# Editing a nanobody against a DUF4369 domain-containing protein

The starting design is a nanobody (VHH) of 113 residues that has no well-defined position on its target, a DUF4369 domain-containing protein from Bacteroidales. All structures and binding outcomes here are computed, and none is measured.

Target sequence: MQKVYCFITLLFMLSCASFESKYIIEGKLKGKTYDGEFIYLVPVEGATAETVDSVQIKDGAFRFEGDASVPSICILRTRPLLRMELQELLVVTEPGTISVILDTESSAKGTPQNEALQLWKEQKRNSDFAYTNINQQLLEADESKKKELKKLQMKYDKEYSNFNYNFVKQYKHTAVGEFVYKMTGFSFTPEQKKELNSL

Starting design: EVQLVESGGGVVQPGGSLRLSCVASRITLRMELIAWYRQTPGNQRDWLATIFGDGTTSYADSVKGRFTVSRDNAKNTVYLQMNSLRPEDTALYYCRDFLRGYWGQGTLVTVSS

Modelled complex:
């Protein structure tokens, strides 16, 4: 009994340590049209020749792996002419296997911060769409309609700011939480910033 | 359609300065990750600098200390201040909305003796 526990515990510890030190990105594309093209994994900050990784697409797939001891925000990208067909994708290099689909709307899943980042990107897209719609209407609006549209815009601003505040609160002390705070934290109240700093 | 427009390029002597502007239409830059790139003929676009919504910045080693990125959200504008310019800084300069993938048309900077 105790010897069996020791073996299980040791094997479990070895698995955990190995898992926590590496990220794996497994990417898929539709078909094989892009075979032979390069995919680049580029840090959002501080990219150098030493920090940019690259692989070739083979059989409609690609794979990255690397050190995940310090998770960071990176982007998966192709050469510029392909970016209309293969949307560049933000990923977090956190421990585990990240499943990626590159398409006109790209996505990542399979690890906690990448799933959170995917949900955040989808909410941002919805917010951007709503803003663009209002701005289009403002171009043709009379003064009465402008007042109504600006009030609606303020409502959407508040809702999106609250979403981001709750996101940063939930993901405090993570790479994805820090990223979203950098992106959106200017919209938080002093009280909200004080609360976030006390976590 | 969404447009990013760079301006402020021109011809300058080595050691000179230029300030580039990136103005957006139909989108608000206040919540965007904006980056500056440059490109010489036959090469891919090189990242230079990034600015976050909160004003936090990062720079490529080749321009650190010489270039400063900033933003003015009231004017919906991001700036690139370029000091101590060198002939190798001659390039077409672009701003980019990183998350949405929009590029400007570029503004040409020529540094010649």

Residues are numbered sequentially along each chain, not by an antibody scheme. CDR1, CDR2 and CDR3 are the binder's variable loops.

## T to I at position 28

With the starting design unplaced, the binder's T28 in CDR1 has no contacts to assign. The mutant is predicted to bind far more tightly and becomes the best design so far. It settles on the target, with the I28 backbone hydrogen-bonded to target N135. Any residue could offer that backbone, so the isoleucine may act indirectly, perhaps by shaping the loop.

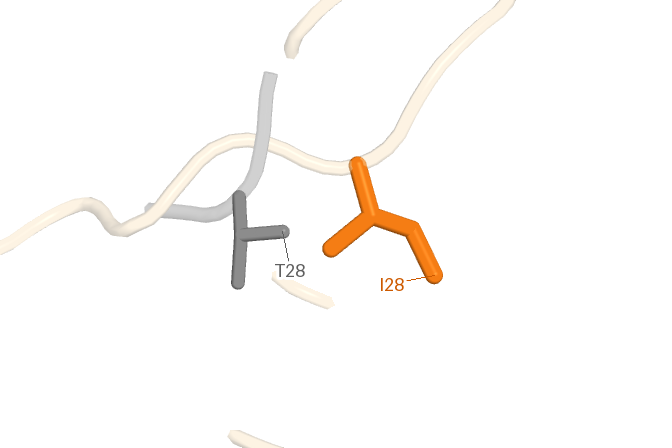
T to I at position 28, with no target residue near enough to draw; close-ups show old side chains in gray, new ones in orange and target residues in blue. The close-ups each come from a single predicted structure, whose polar contacts are dashed; some don't hold up in repeat predictions, and the text doesn't count them.

## L to A at position 33 and G to L at position 53

The binder's L33 in CDR1 rests against target F179 and M183, while G53 in CDR2 makes a backbone-to-backbone hydrogen bond with target K182. Predicted affinity decreases sharply. The mutant cannot be placed reliably and is dropped. Alanine may leave a hydrophobic gap, or leucine may crowd a close backbone approach.

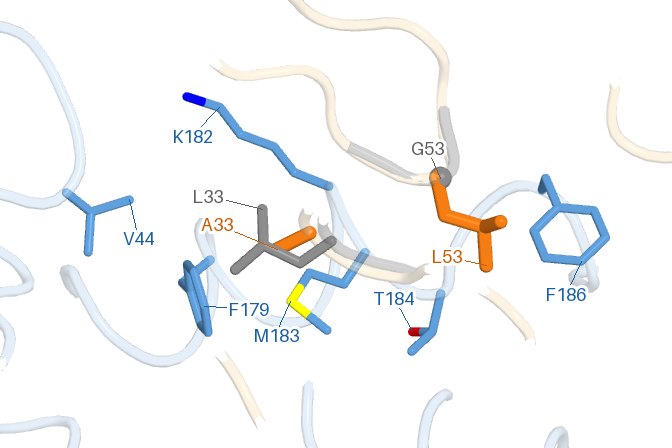
The edits at positions 33 and 53, with target F179, K182 and M183.

## S to D at position 58

In CDR2, the binder's S58 lies against target E45. The modelled interface improves, and the edit is carried forward. D58 hydrogen-bonds to the backbone of target G46, which may secure this target loop. Elsewhere, binder I28 gains packing on target Y131 and N135, while binder W47 leaves target A47.

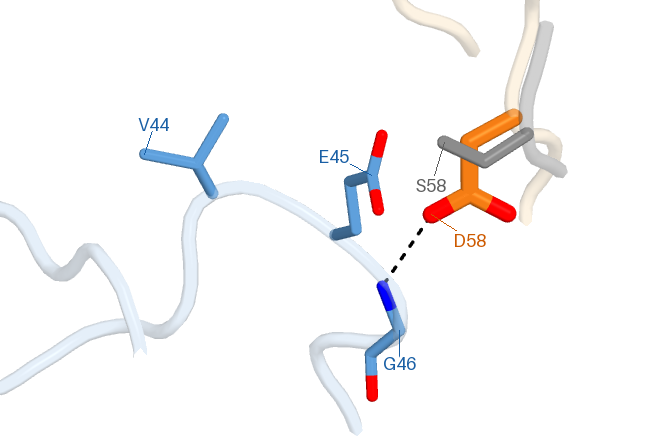
S to D at position 58, with target V44, E45 and G46.

## I to Y at position 27, R to Y at 30, E to W at 32 and T to M at 50

In CDR1, I27 touches target T132. The binder's R30 forms salt bridges with target D128 and D157, hydrogen-bonds to S127 and lies against Y131 and Y160. Binder E32 pairs with target K124, hydrogen-bonds to Y160 and touches M183, though it sits near the like-charged D128. T50 in CDR2 only grazes target V44.

This mutant scores far below the best design so far, and its placement is uncertain. Exchanging two charged residues for bulky aromatics is a plausible cause, but the four edits cannot be separated.

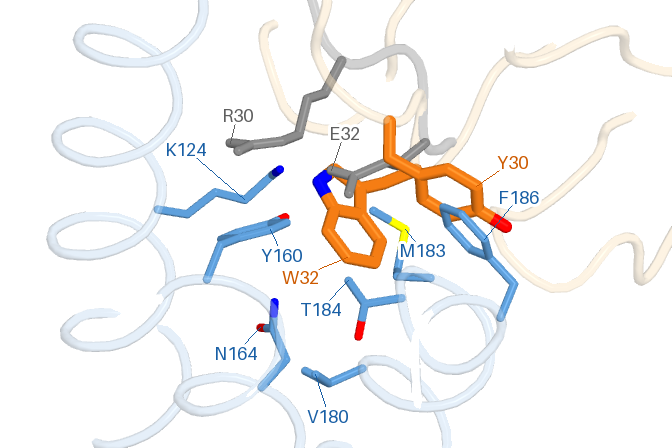
R to Y at position 30 and E to W at 32, laid onto the earlier pose, with target K124, Y160 and M183.

## L to I at position 99

The binder's L99 in CDR3 sits against target L90 and M183. The mutant is predicted to bind much more weakly. I99 keeps M183 but trades L90 for target W120 and K124, and binder I28 loses a backbone hydrogen bond to target T132. Isoleucine is the same size as leucine but branches nearer the backbone, so this site appears sensitive to shape.

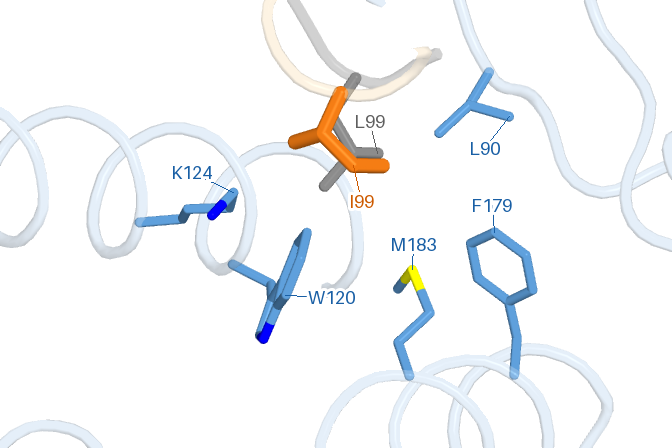
L to I at position 99, with target L90, W120, K124 and M183.

## R to H at position 30, D to S at 54, R to K at 96 and L to R at 99

Binder R30 holds its salt bridges to target D128 and D157, and binder L99 touches target L90 and M183. D54 in CDR2 lies against target K182 and bonds to it through the backbone. R96 in CDR3 is near the like-charged target R77.

The modelled interface deteriorates severely, leaving no dependable pose. Histidine lacks arginine's reach and steady charge, and R99 brings a charge to a hydrophobic site. Either could contribute, though neither is tested alone.

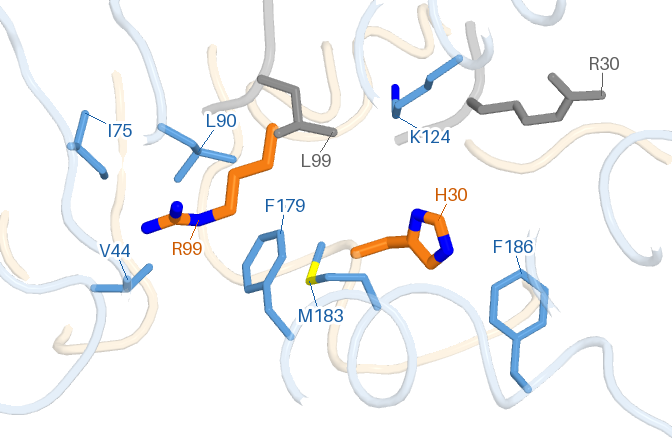
R to H at position 30 and L to R at 99, with target L90, K124, M183 and F186.

## R to S at position 30

This single edit replaces the binder arginine that contacts target S127, D128, Y131, D157 and Y160. Predicted affinity decreases steeply. S30 merely brushes target Y160 and F186. Binder L29 now meets target Y131 and Y160, and binder I27 bonds to target N135 through its backbone, while I28 loses its contacts. The rearranged loop apparently cannot replace a long, positive side chain that reaches acidic partners.

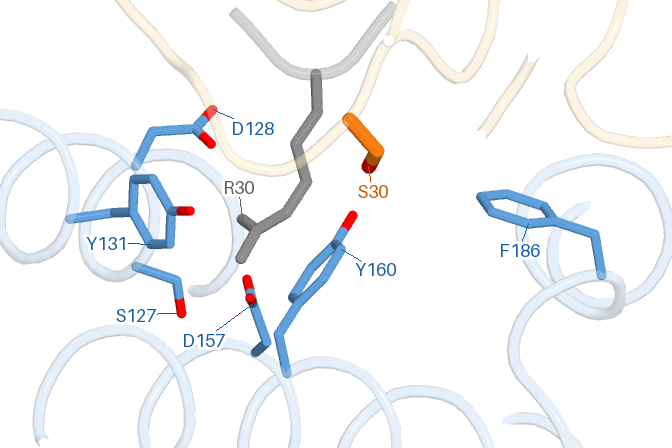
R to S at position 30, with target D128, Y131, D157 and Y160.

## I to Y at position 27

The binder's I27 leans on target T132. With tyrosine there, the design is predicted to bind worse. Y27 still touches T132, but neighbouring I28 loses target Y131. The larger ring finds no new partner and may nudge the loop out of place.

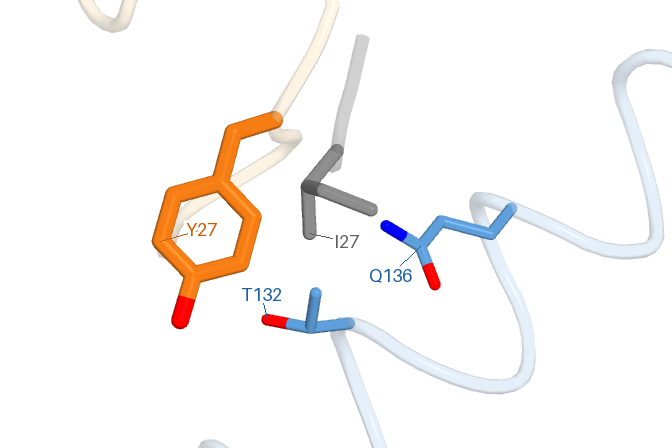
I to Y at position 27, with target T132 and Q136.

## R to Y at position 26

R26 in CDR1 hydrogen-bonds to target Q136 through its backbone. The mutant scores well below the best design so far, a large loss. Y26 lies against target N135 instead, binder I28 loses target Y131, T132 and N135, and binder R96 comes near another positive charge, target R83. The ring seems to disturb how the loop sits.

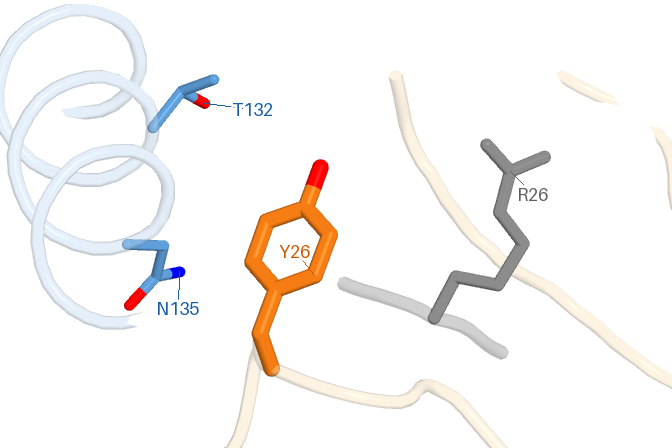
R to Y at position 26, with the old binder laid onto the new pose beside target T132 and N135.

## L to R at position 33 and D to A at position 54

Binder L33 touches target M183, and binder D54 has its packing and backbone bond with target K182. The mutant is predicted to bind far worse and has no settled position. Burying arginine against a hydrophobic surface is a likely cost, although the alanine may also matter.

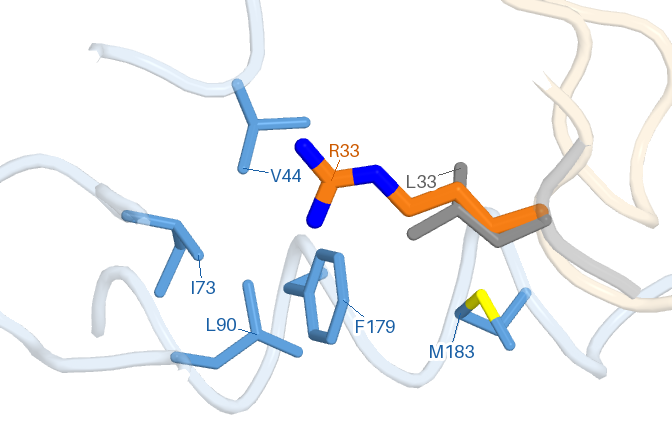
L to R at position 33, laid onto the earlier pose, with target L90, F179 and M183.

## F to Y at position 98

F98 in CDR3 rests on target V44. Adding a hydroxyl makes predicted affinity decrease. Y98 keeps V44, and binder Y37 gains a hydrogen bond to target R77. However, binder I28 loses its contacts and binder R96 approaches target R83, so the cost may lie in small adjustments across the interface.

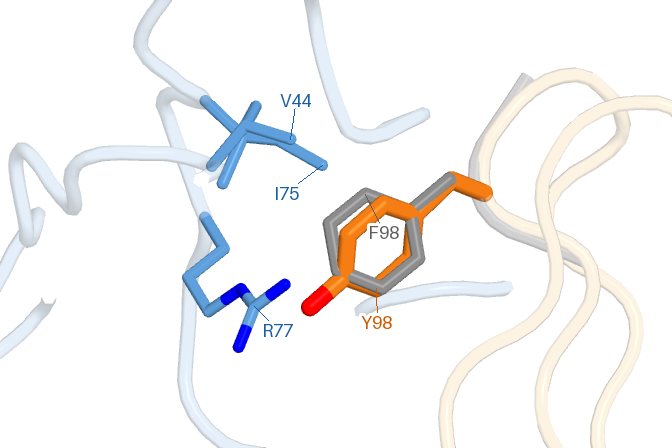
F to Y at position 98, with target V44, I75 and R77.

## R to S at position 30 and E to M at position 32

Both binder residues form salt bridges, R30 with target D128 and D157, and E32 with target K124. The modelled interface deteriorates greatly. The binder shifts, S30 has no lasting contact, and M32 only skims target K124 and M183. Binder T56 also leaves target K182. Losing the charge pairs probably unseats CDR1, but since S30 alone is already very costly, the share due to M32 is unknown.

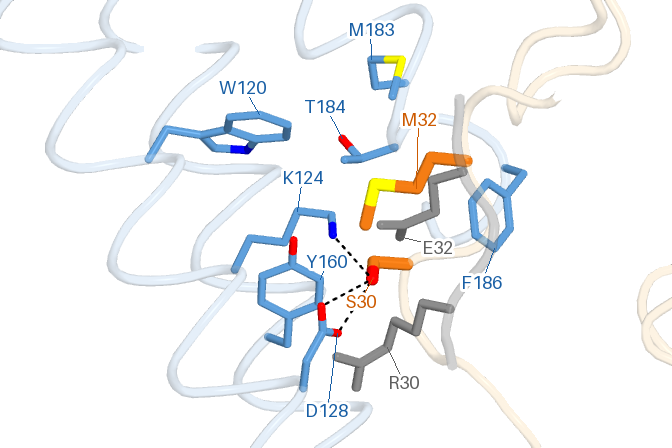
R to S at position 30 and E to M at 32, with target K124, D128, Y160 and M183.

## D to S at position 58 and F to L at position 98

Binder D58 bonds to the backbone of target G46, and binder F98 touches target V44. This mutant, which restores the original serine, is predicted to bind better and becomes the best design so far.

S58 hydrogen-bonds to target E45, and L98 reaches both target V44 and I75. Binder W47 gains target E45 and A47, and binder T50 bonds to the backbone of V44. Binder I28 loses its contacts, so these are apparently dispensable here. Because aspartate earlier scored above serine, the leucine may drive the gain, or the two edits may work together.

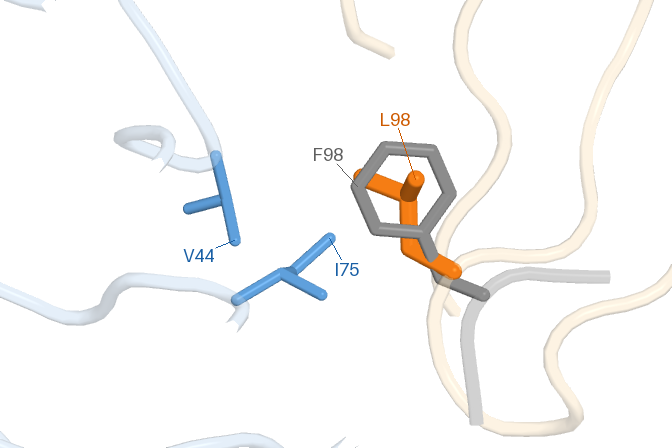
F to L at position 98, with target V44 and I75.

## I to S at position 27, D to L at 54, R to K at 96 and L to G at 98

Binder I27 touches target T132 and Q136, and binder D54 engages only target K182. Binder R96 pairs with target E88 while lying near R77, and binder L98 covers target V44 and I75. Predicted affinity increases, and all four edits are kept.

L54 retains the backbone bond and spreads across target Y181, K182, G185 and F186. K96 has the same charged neighbours as the arginine, S27 makes no persistent contact, and G98 just grazes target E88 and L90. Binder Y37 gains packing on target R77, while binder R30 loses its bond to target S127. The wider hydrophobic contact at position 54 is an appealing explanation, but no mutant isolates it.

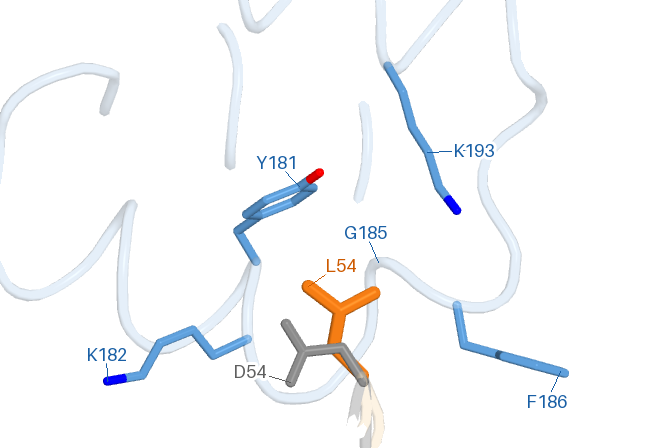
D to L at position 54, with target Y181, K182, G185 and F186.

## G to R at position 101

G101 in CDR3 lies at the fringe of target R83 and E88. The mutant is predicted to bind much more weakly, and no reliable pose emerges. Despite the nearby glutamate, there may be too little room for arginine, or the loop may need glycine's flexibility.

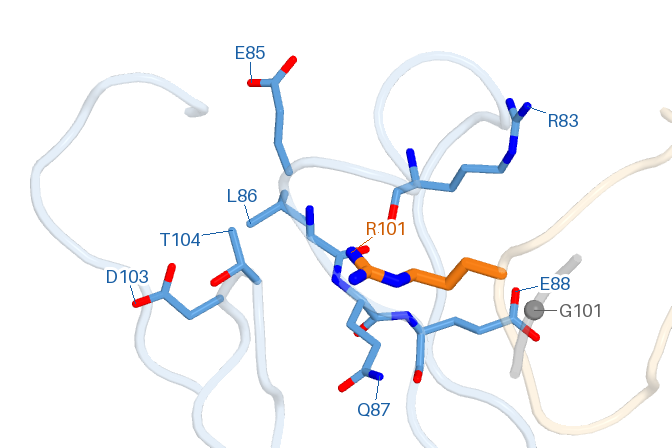
G to R at position 101, laid onto the earlier pose, with target R83 and E88.

## F to N at position 52 and G to L at position 101

F52 in CDR2 nestles among target E45, F179, K182 and M183, while binder G101 has only its glancing contacts. The pair scores far below the best design so far and leaves the binder unplaced. Asparagine gives up a broad aromatic surface, and leucine, like arginine before it, adds bulk at position 101. Either could explain the loss.

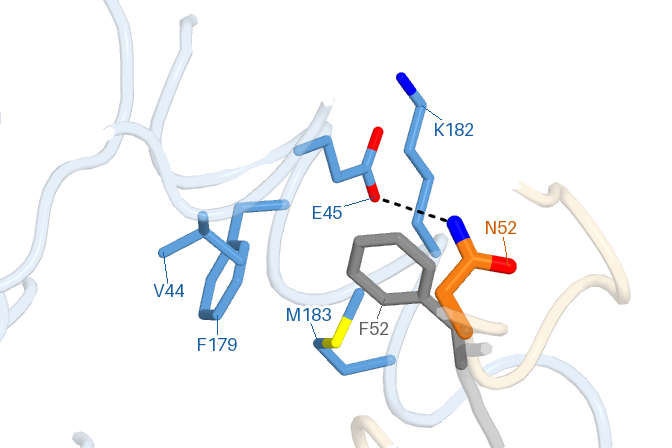
F to N at position 52, with target E45, F179, K182 and M183.

## What this target wants from a binder

The best design overall carries five edits: I to S at position 27, T to I at 28, D to L at 54, R to K at 96 and F to G at 98. It has a confidently modelled interface and is predicted to bind far more tightly than the starting design.

Final design: EVQLVESGGGVVQPGGSLRLSCVASRSILRMELIAWYRQTPGNQRDWLATIFGLGTTSYADSVKGRFTVSRDNAKNTVYLQMNSLRPEDTALYYCKDGLRGYWGQGTLVTVSS

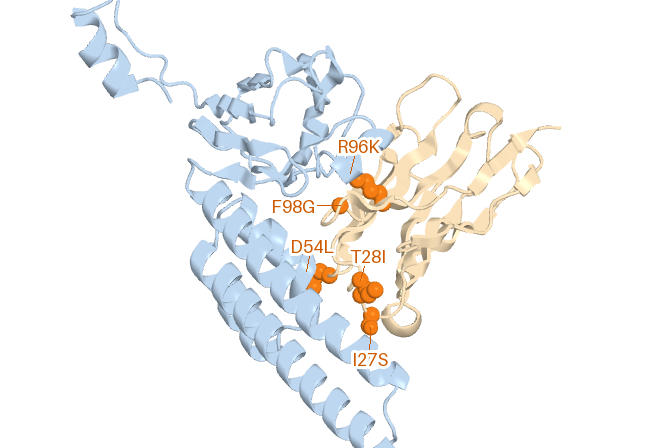
The final complex, with the target in pale blue, the binder in pale orange and side chains that differ from the start as orange spheres.

The predictions favor a hydrophobic centre, with binder L33, F52 and L99 gathered around target M183 and its neighbours F179 and W120. Beside it, binder G53 and L54 bond to the backbone of target K182, and the leucine extends to Y181 and F186.

Around this centre, they favor complementary charges: binder R30 with target D157, E32 with K124, K96 with E88, and R100 with D128. Of these, only R30 is tested alone. The target loop from V44 to A47 takes packing from binder W47 and hydrogen bonds from the small polar T50 and S58. Isoleucine at binder position 28 brings a large predicted gain, although its final contacts do not explain why.

The predictions disfavor shortening binder R30, changing the branching of L99, placing tyrosine at positions 26, 27 or 98, and adding bulk at G101. On the weaker evidence of combined edits, they also disfavor small or charged replacements in the hydrophobic centre.